The target is a type II toxin-antitoxin system HicA family toxin from Cyanophyceae.

Target sequence: MPKKIRELKAILLKAGFICEPGKGSHTKWSHPLLLGKLTLSGQDGADAKPYQEKDVTMALKTLVKRKSEEGIE

Starting antibody Fv, with VH and VL each numbered sequentially: VH: EVQLLESGGGLVQPGGSLRLSCAASGITLRKYAMLYWVRQAPGKGLEWIGSILNGRRSTTYYADSAKGRFTISRDNSKNTLYLQMNSLRAEDTAVYYCARSLKDIPYIFGLWGQGTLVTVSS VL: DIQMTQSPSSLSASVGDRVTITCQASESGAYNTLAWYQQKPGKAPKLLIYRVSDLESGVPSRFSGSGSGTDFTLTISSLQPEDFATYYCQQLYTSSSYRYTFGGGTKVEIK

Structure prediction before any mutation:
């Protein structure tokens, strides 16, 4: 069952990502330990697409790796 | 138990320099992604001075009021954050606080030290 | 530059009163980065609320936060004597430069 866009946003917020407005329905997500930004599109009530779920999962995995490399839990 | 303790404040003449230290106990500063300096002039509000990102590059960020005159650094082996202040002016008179982020939220001032007073006066 | 205007700059209220403090930014900052801090005389600030409305551990439930965009509110539902303090809002302006702006503060005095 796909997650809603709002659920992906909640996951990112809990992980400490910073949300800024993008164009249209897009939001931009950054974290000080990560170099790139993640873009999410779609209304909060919409189902996330598989690539959006994968993008969030990959961002979280990268964050865990960077925290481990820097001695941050 | 868990605390941040600033030191190195005092009286200095305009144009002078001071180095502030912020020693942590009960926690390891390296475990927090962002560390901060914030000041408060007597009877005034809070002003963010700068930040340092924990990481190999130790990227620093400065408020316009500090840029070019103040330098933030840290020594993880001593569990200590530093603020080097040069070319001090009367308007730099303030209590200086160090702070660290919340563990999972790197843009909130989660724990503050007690502050150290810097007075810039002839 | 971002301006964070707090209103009122000071107030006097009785124990038990509902107190509302507002914070208005001159432009939108990063979403959900607004925090509130309490500072008692002679002490360092203490985090009360982060991400607009999330209470920090140990903060009494009489404190609440709300708002969005450029307008934010801290509410104390029933003022207590220990709430005599100055309150500051704070927001991250942009993640690319990590600039932080505090409001000017609201001093709460108990009658």

The structures and binding effects described here, however plausible, are computed predictions and have not been measured.

The first design makes the substitution VH N54L in CDR-H2, where the asparagine only grazes target Leu33 and Ile72. The change is predicted to be damaging, and the starting design is retained. The leucine does settle against Ile72, so added nonpolar contact is evidently not enough here; the position may prefer a polar side chain.

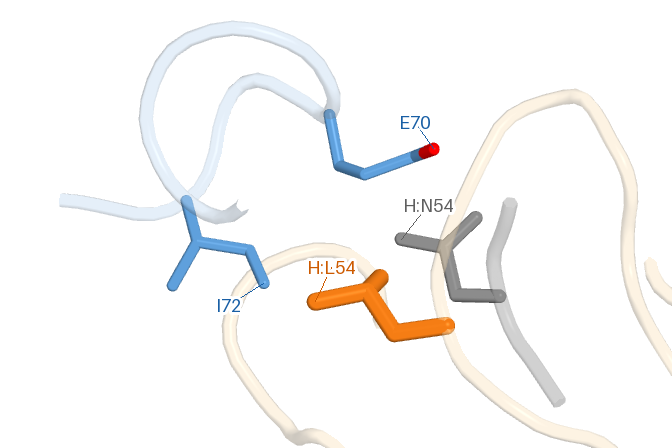
VH N54L beside target Glu70 and Ile72, with the old side chain in gray, the new one in orange and target residues in blue. Here and below, any dashes link polar atoms that lie close in one sampled model; a bond that most other predictions lack is treated as absent in the text.

VH G55N replaces the neighboring glycine, which lies just within reach of target Glu70. This design is expected to be a stronger binder and becomes the best design so far. The asparagine makes only glancing contact with target Leu33 and Glu70, while VH Lys31 gains a backbone-to-backbone hydrogen bond with target Glu73. The benefit may therefore be indirect, perhaps arising from a less flexible loop.

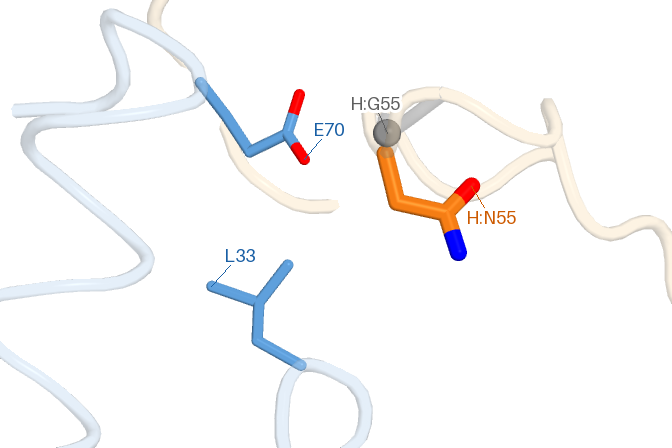
VH G55N with target Leu33 and Glu70.

With VH Asn55 carried forward, VH L53T alters a leucine that rests on target Pro32 and Leu33. The result is expected to be a much weaker binder, so the leucine stays. Threonine holds only Pro32, although VH Asn55 moves against Leu33 and VL Tyr98 gains a hydrogen bond to target Ser30. The backbone hydrogen bonds from VH Lys31 to target Glu73 and from VH Arg56 to target Glu70 disappear, as does the salt bridge between VH Asp104 and target Lys67. Leucine's particular size and shape probably help seat the surrounding loops.

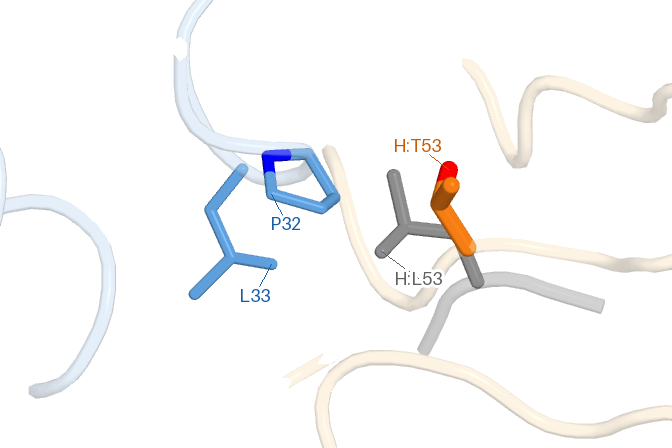
VH L53T with target Pro32 and Leu33.

VH Y32N/D104S changes both a tyrosine that brushes target Ile72 and the aspartate paired with target Lys67. The combination is predicted to be damaging and is set aside. VH Asn32 remains marginal. VH Ser104 lies against Lys67, hydrogen-bonds to it and adds a backbone hydrogen bond to target His31. Nearby, VH Pro106 trades target His31 for Ile18, and VH Lys103 loses its packing against target Glu73. A neutral hydrogen bond may be a poor replacement for an ion pair, but the effects of the two substitutions cannot be separated.

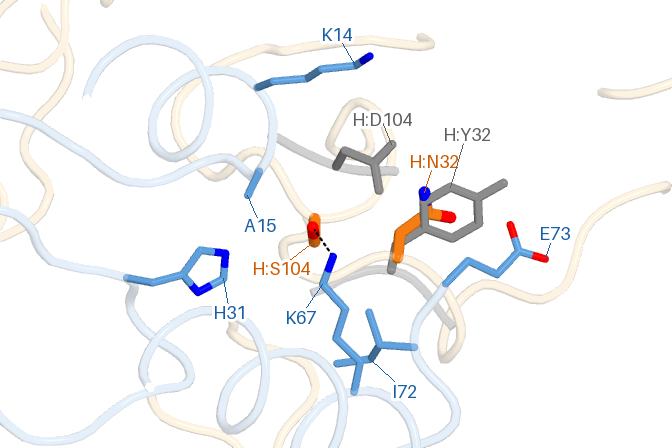
VH Y32N/D104S with target Lys14, Ala15, His31, Lys67, Ile72 and Glu73.

In CDR-H1, VH A33T enlarges an alanine that sits against target Ile72. It is predicted to be tolerated, without a gain, and is not adopted. The threonine contacts target Leu33 instead, which suggests an even exchange of one nonpolar partner for another.

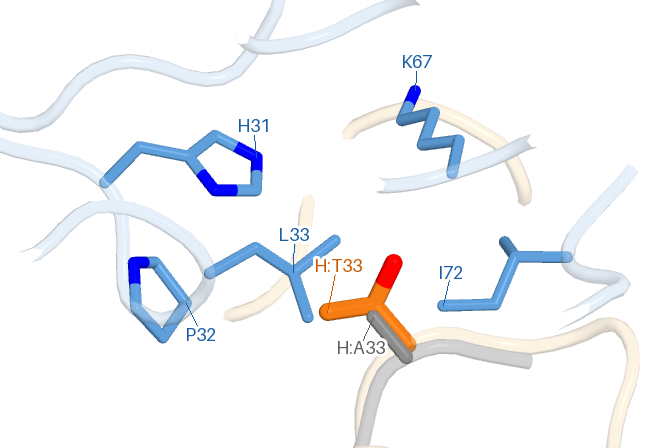
VH A33T among target His31, Pro32, Leu33, Lys67 and Ile72.

VH N54D puts a negative charge in place of the asparagine, which in the best design so far lightly touches target Glu70 and Ile72. The substitution is predicted to be severely damaging and is discarded. The complex cannot be modelled reliably, so there are no new contacts to interpret. Because aspartate is almost the same size as asparagine, repulsion from Glu70 is a plausible cause.

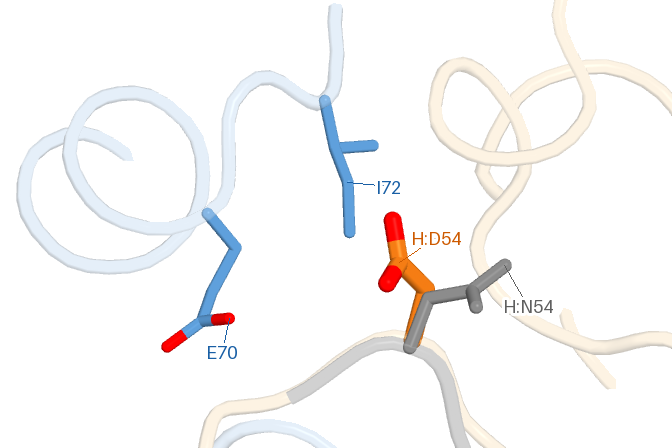
VH N54D with target Glu70 and Ile72.

VH N54H replaces the same loosely engaged asparagine with an imidazole ring. Predicted binding is essentially unchanged, and the asparagine is kept. Histidine lies against target Glu70 and Ile72 and hydrogen-bonds to the Glu70 backbone, but the backbone bond between VH Lys31 and target Glu73 is lost, possibly cancelling the gain. Taken together, these variants suggest that a neutral, polar side chain suits VH position 54.

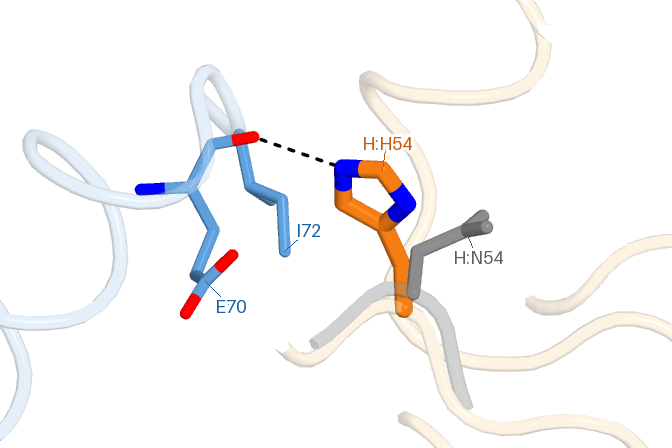
VH N54H with target Glu70 and Ile72.

In CDR-L3, VL T94L exchanges a threonine that both contacts target Glu20 and hydrogen-bonds to it. A weaker binder is expected, and the threonine remains. Leucine touches target Ile18 and Glu20 but offers no hydroxyl, and VH Pro106 loses contact with target His31. The likely cost is leaving a carboxylate beside a hydrocarbon where it previously had a polar partner.

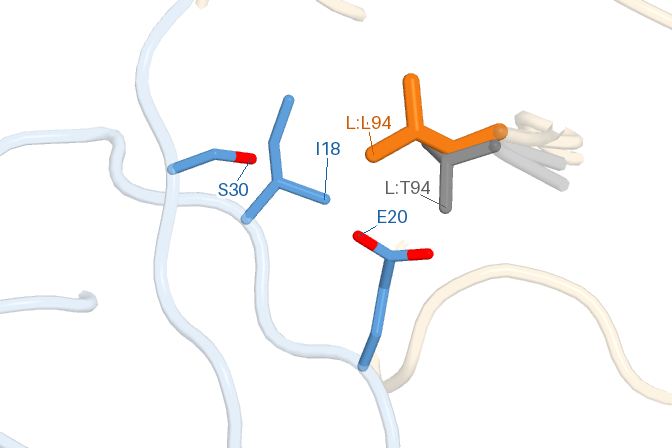
VL T94L with target Ile18, Glu20 and Ser30.

VH K103E reverses the charge of a CDR-H3 lysine that lies along target Glu73. It is predicted to be damaging and is not carried forward. The glutamate scarcely reaches target Lys67 and Glu73. VH Arg30 gains contact with target Gly71, but VH Lys31 loses both its salt bridge and its backbone hydrogen bond with Glu73. The added negative charge probably pushes away the target's acidic C-terminus.

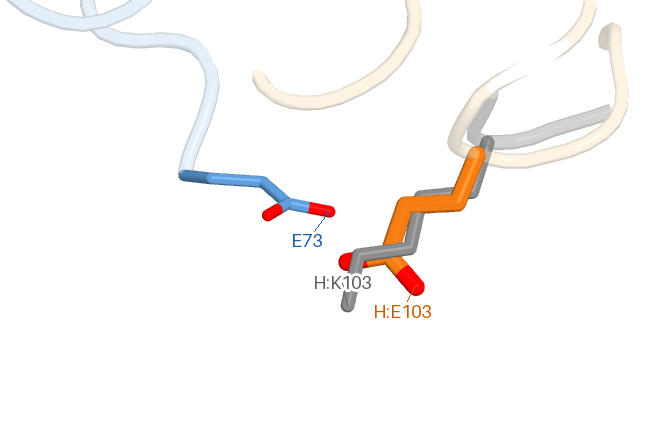
VH K103E with target Glu73.

VH L53F puts an aromatic ring in place of the leucine that covers target Pro32 and Leu33. This design is expected to be a far weaker binder, and leucine is again retained. No dependable bound arrangement emerges, so contacts cannot explain the result. Since the smaller threonine also fares badly, the site seems to require a close steric fit, which the rigid ring may be too bulky to achieve.

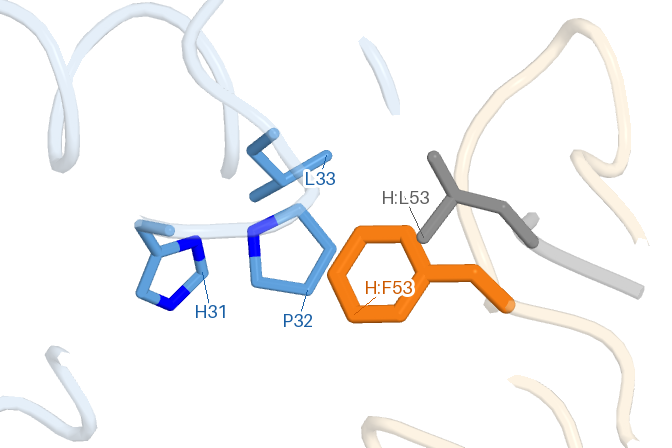
VH L53F with target His31, Pro32 and Leu33.

VH R56H/P106W changes two loops at once. The arginine makes a backbone hydrogen bond to target Glu70, and the proline rests on target Gly16, His31 and Pro32. The pair is predicted to be advantageous, and both substitutions enter the best design so far. VH His56 keeps the backbone bond and adds a further hydrogen bond to Glu70. VH Trp106 preserves the proline's contacts, extends to target Ile18 and hydrogen-bonds to the Gly16 backbone, while VL Tyr31 loses contact with target Glu20. An indole offers a broad nonpolar face and an NH donor, which appear well suited to this patch, although neither substitution can be credited alone.

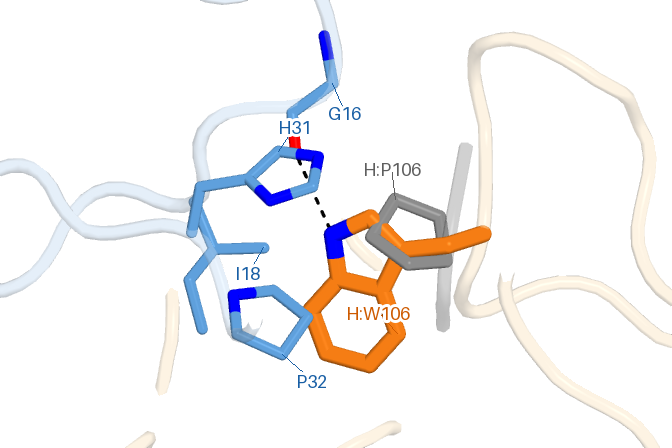
VH P106W with target Gly16, Ile18, His31 and Pro32.

VH A33S/I105V modifies the alanine against target Ile72 and an isoleucine that skims target Leu13, Lys14 and Gly16. The predicted effect is neutral, and neither substitution is kept. The serine only grazes target Leu33 and Ile72, the valine has no persistent contact, and VL Tyr31 slips off target Pro21. These contacts presumably contribute little, unless the two changes offset each other.

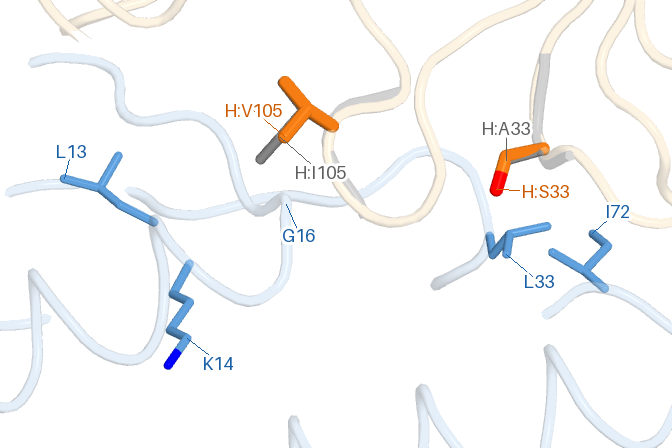
VH A33S/I105V with target Leu13, Lys14, Gly16, Leu33 and Ile72.

In CDR-L1, VL A30T replaces an alanine in contact with target Ile18. The design is expected to be a stronger binder and takes over as the best design so far. Threonine still meets Ile18. Its neighbor VL Tyr31 gains contact with target Leu13 while giving up target Pro21 and a backbone-to-backbone hydrogen bond with target Cys19. The branched side chain may reseat the loop favorably, but this mixed exchange does not clearly explain the gain.

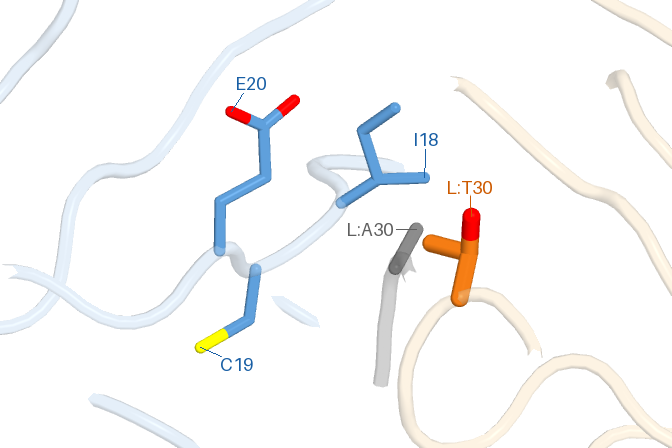
VL A30T with target Ile18, Cys19 and Glu20.

VL L92F changes a leucine that also leans on target Ile18. Phenylalanine is predicted to be tolerated but no better, so the leucine stays. The ring maintains the contact, while VL Thr94 loses its own with Ile18. The larger residue may simply take over surface that was already covered.

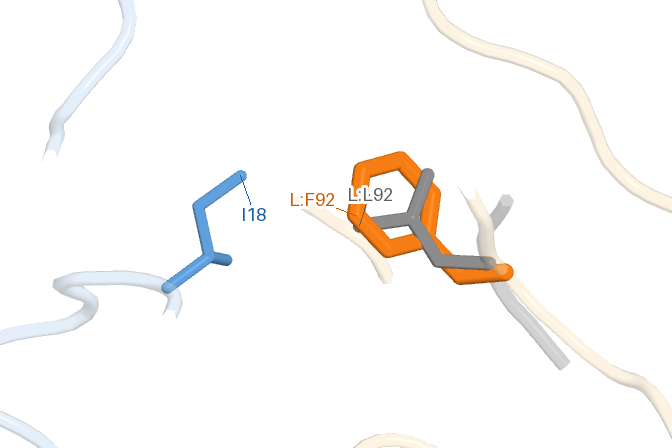
VL L92F with target Ile18.

VL Y98M substitutes a flexible side chain for a tyrosine lying against target Pro32. Binding is expected to be about the same, and the tyrosine is retained. Methionine makes no lasting contact with the target, which suggests that the ring is dispensable, perhaps because VH Leu53 and VH Trp106 also cover Pro32.

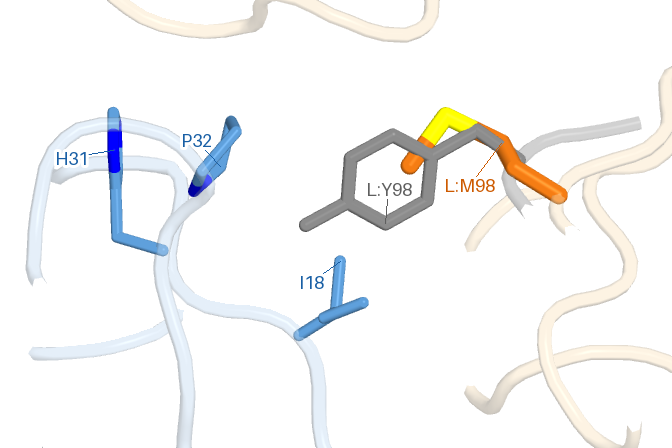
VL Y98M with target Ile18, His31 and Pro32.

The best design overall carries VH G55N/R56H/P106W and VL A30T. It is expected to be a much stronger binder than the starting antibody, and its interface is modelled with confidence.

Final sequence: VH: EVQLLESGGGLVQPGGSLRLSCAASGITLRKYAMLYWVRQAPGKGLEWIGSILNNHRSTTYYADSAKGRFTISRDNSKNTLYLQMNSLRAEDTAVYYCARSLKDIWYIFGLWGQGTLVTVSS VL: DIQMTQSPSSLSASVGDRVTITCQASESGTYNTLAWYQQKPGKAPKLLIYRVSDLESGVPSRFSGSGSGTDFTLTISSLQPEDFATYYCQQLYTSSSYRYTFGGGTKVEIK

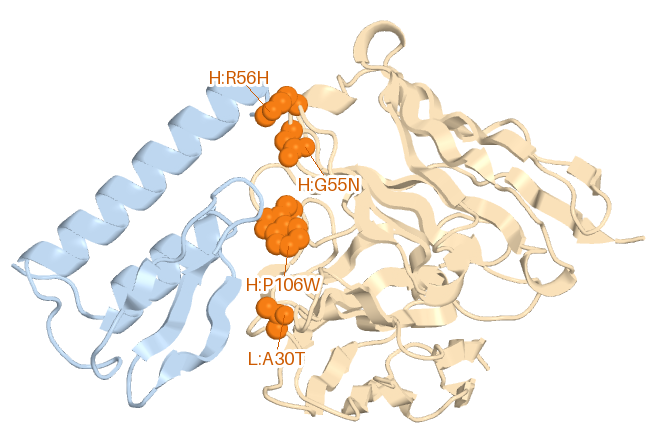
The whole final complex, with the target in pale blue, the binder in pale orange and the side chains that differ from the start as orange spheres.

The predictions favor a binder that combines well-fitted nonpolar packing with charges complementary to the target's C-terminal segment. Target Pro32 and Leu33 call for a medium-sized aliphatic residue, VH Leu53. VH Trp106 spans target Gly16, Ile18, His31 and Pro32, and is favored jointly with VH His56, a hydrogen-bonding partner for target Glu70. VH Tyr107, VL Thr30 and VL Leu92 surround Ile18, with threonine preferred to alanine at VL position 30. The favored charges are positive at VH positions 31 and 103, facing target Glu73, and probably negative at VH position 104, facing target Lys67. Neutral polar residues suit VH positions 54 and 55 and VL position 94, while VH positions 33 and 105 and VL positions 92 and 98 allow some latitude.

The predictions disfavor acidic side chains near target Glu70 and Glu73, a small polar or bulky aromatic residue at VH position 53, and leucine at VH position 54 or VL position 94, even where it adds nonpolar contact.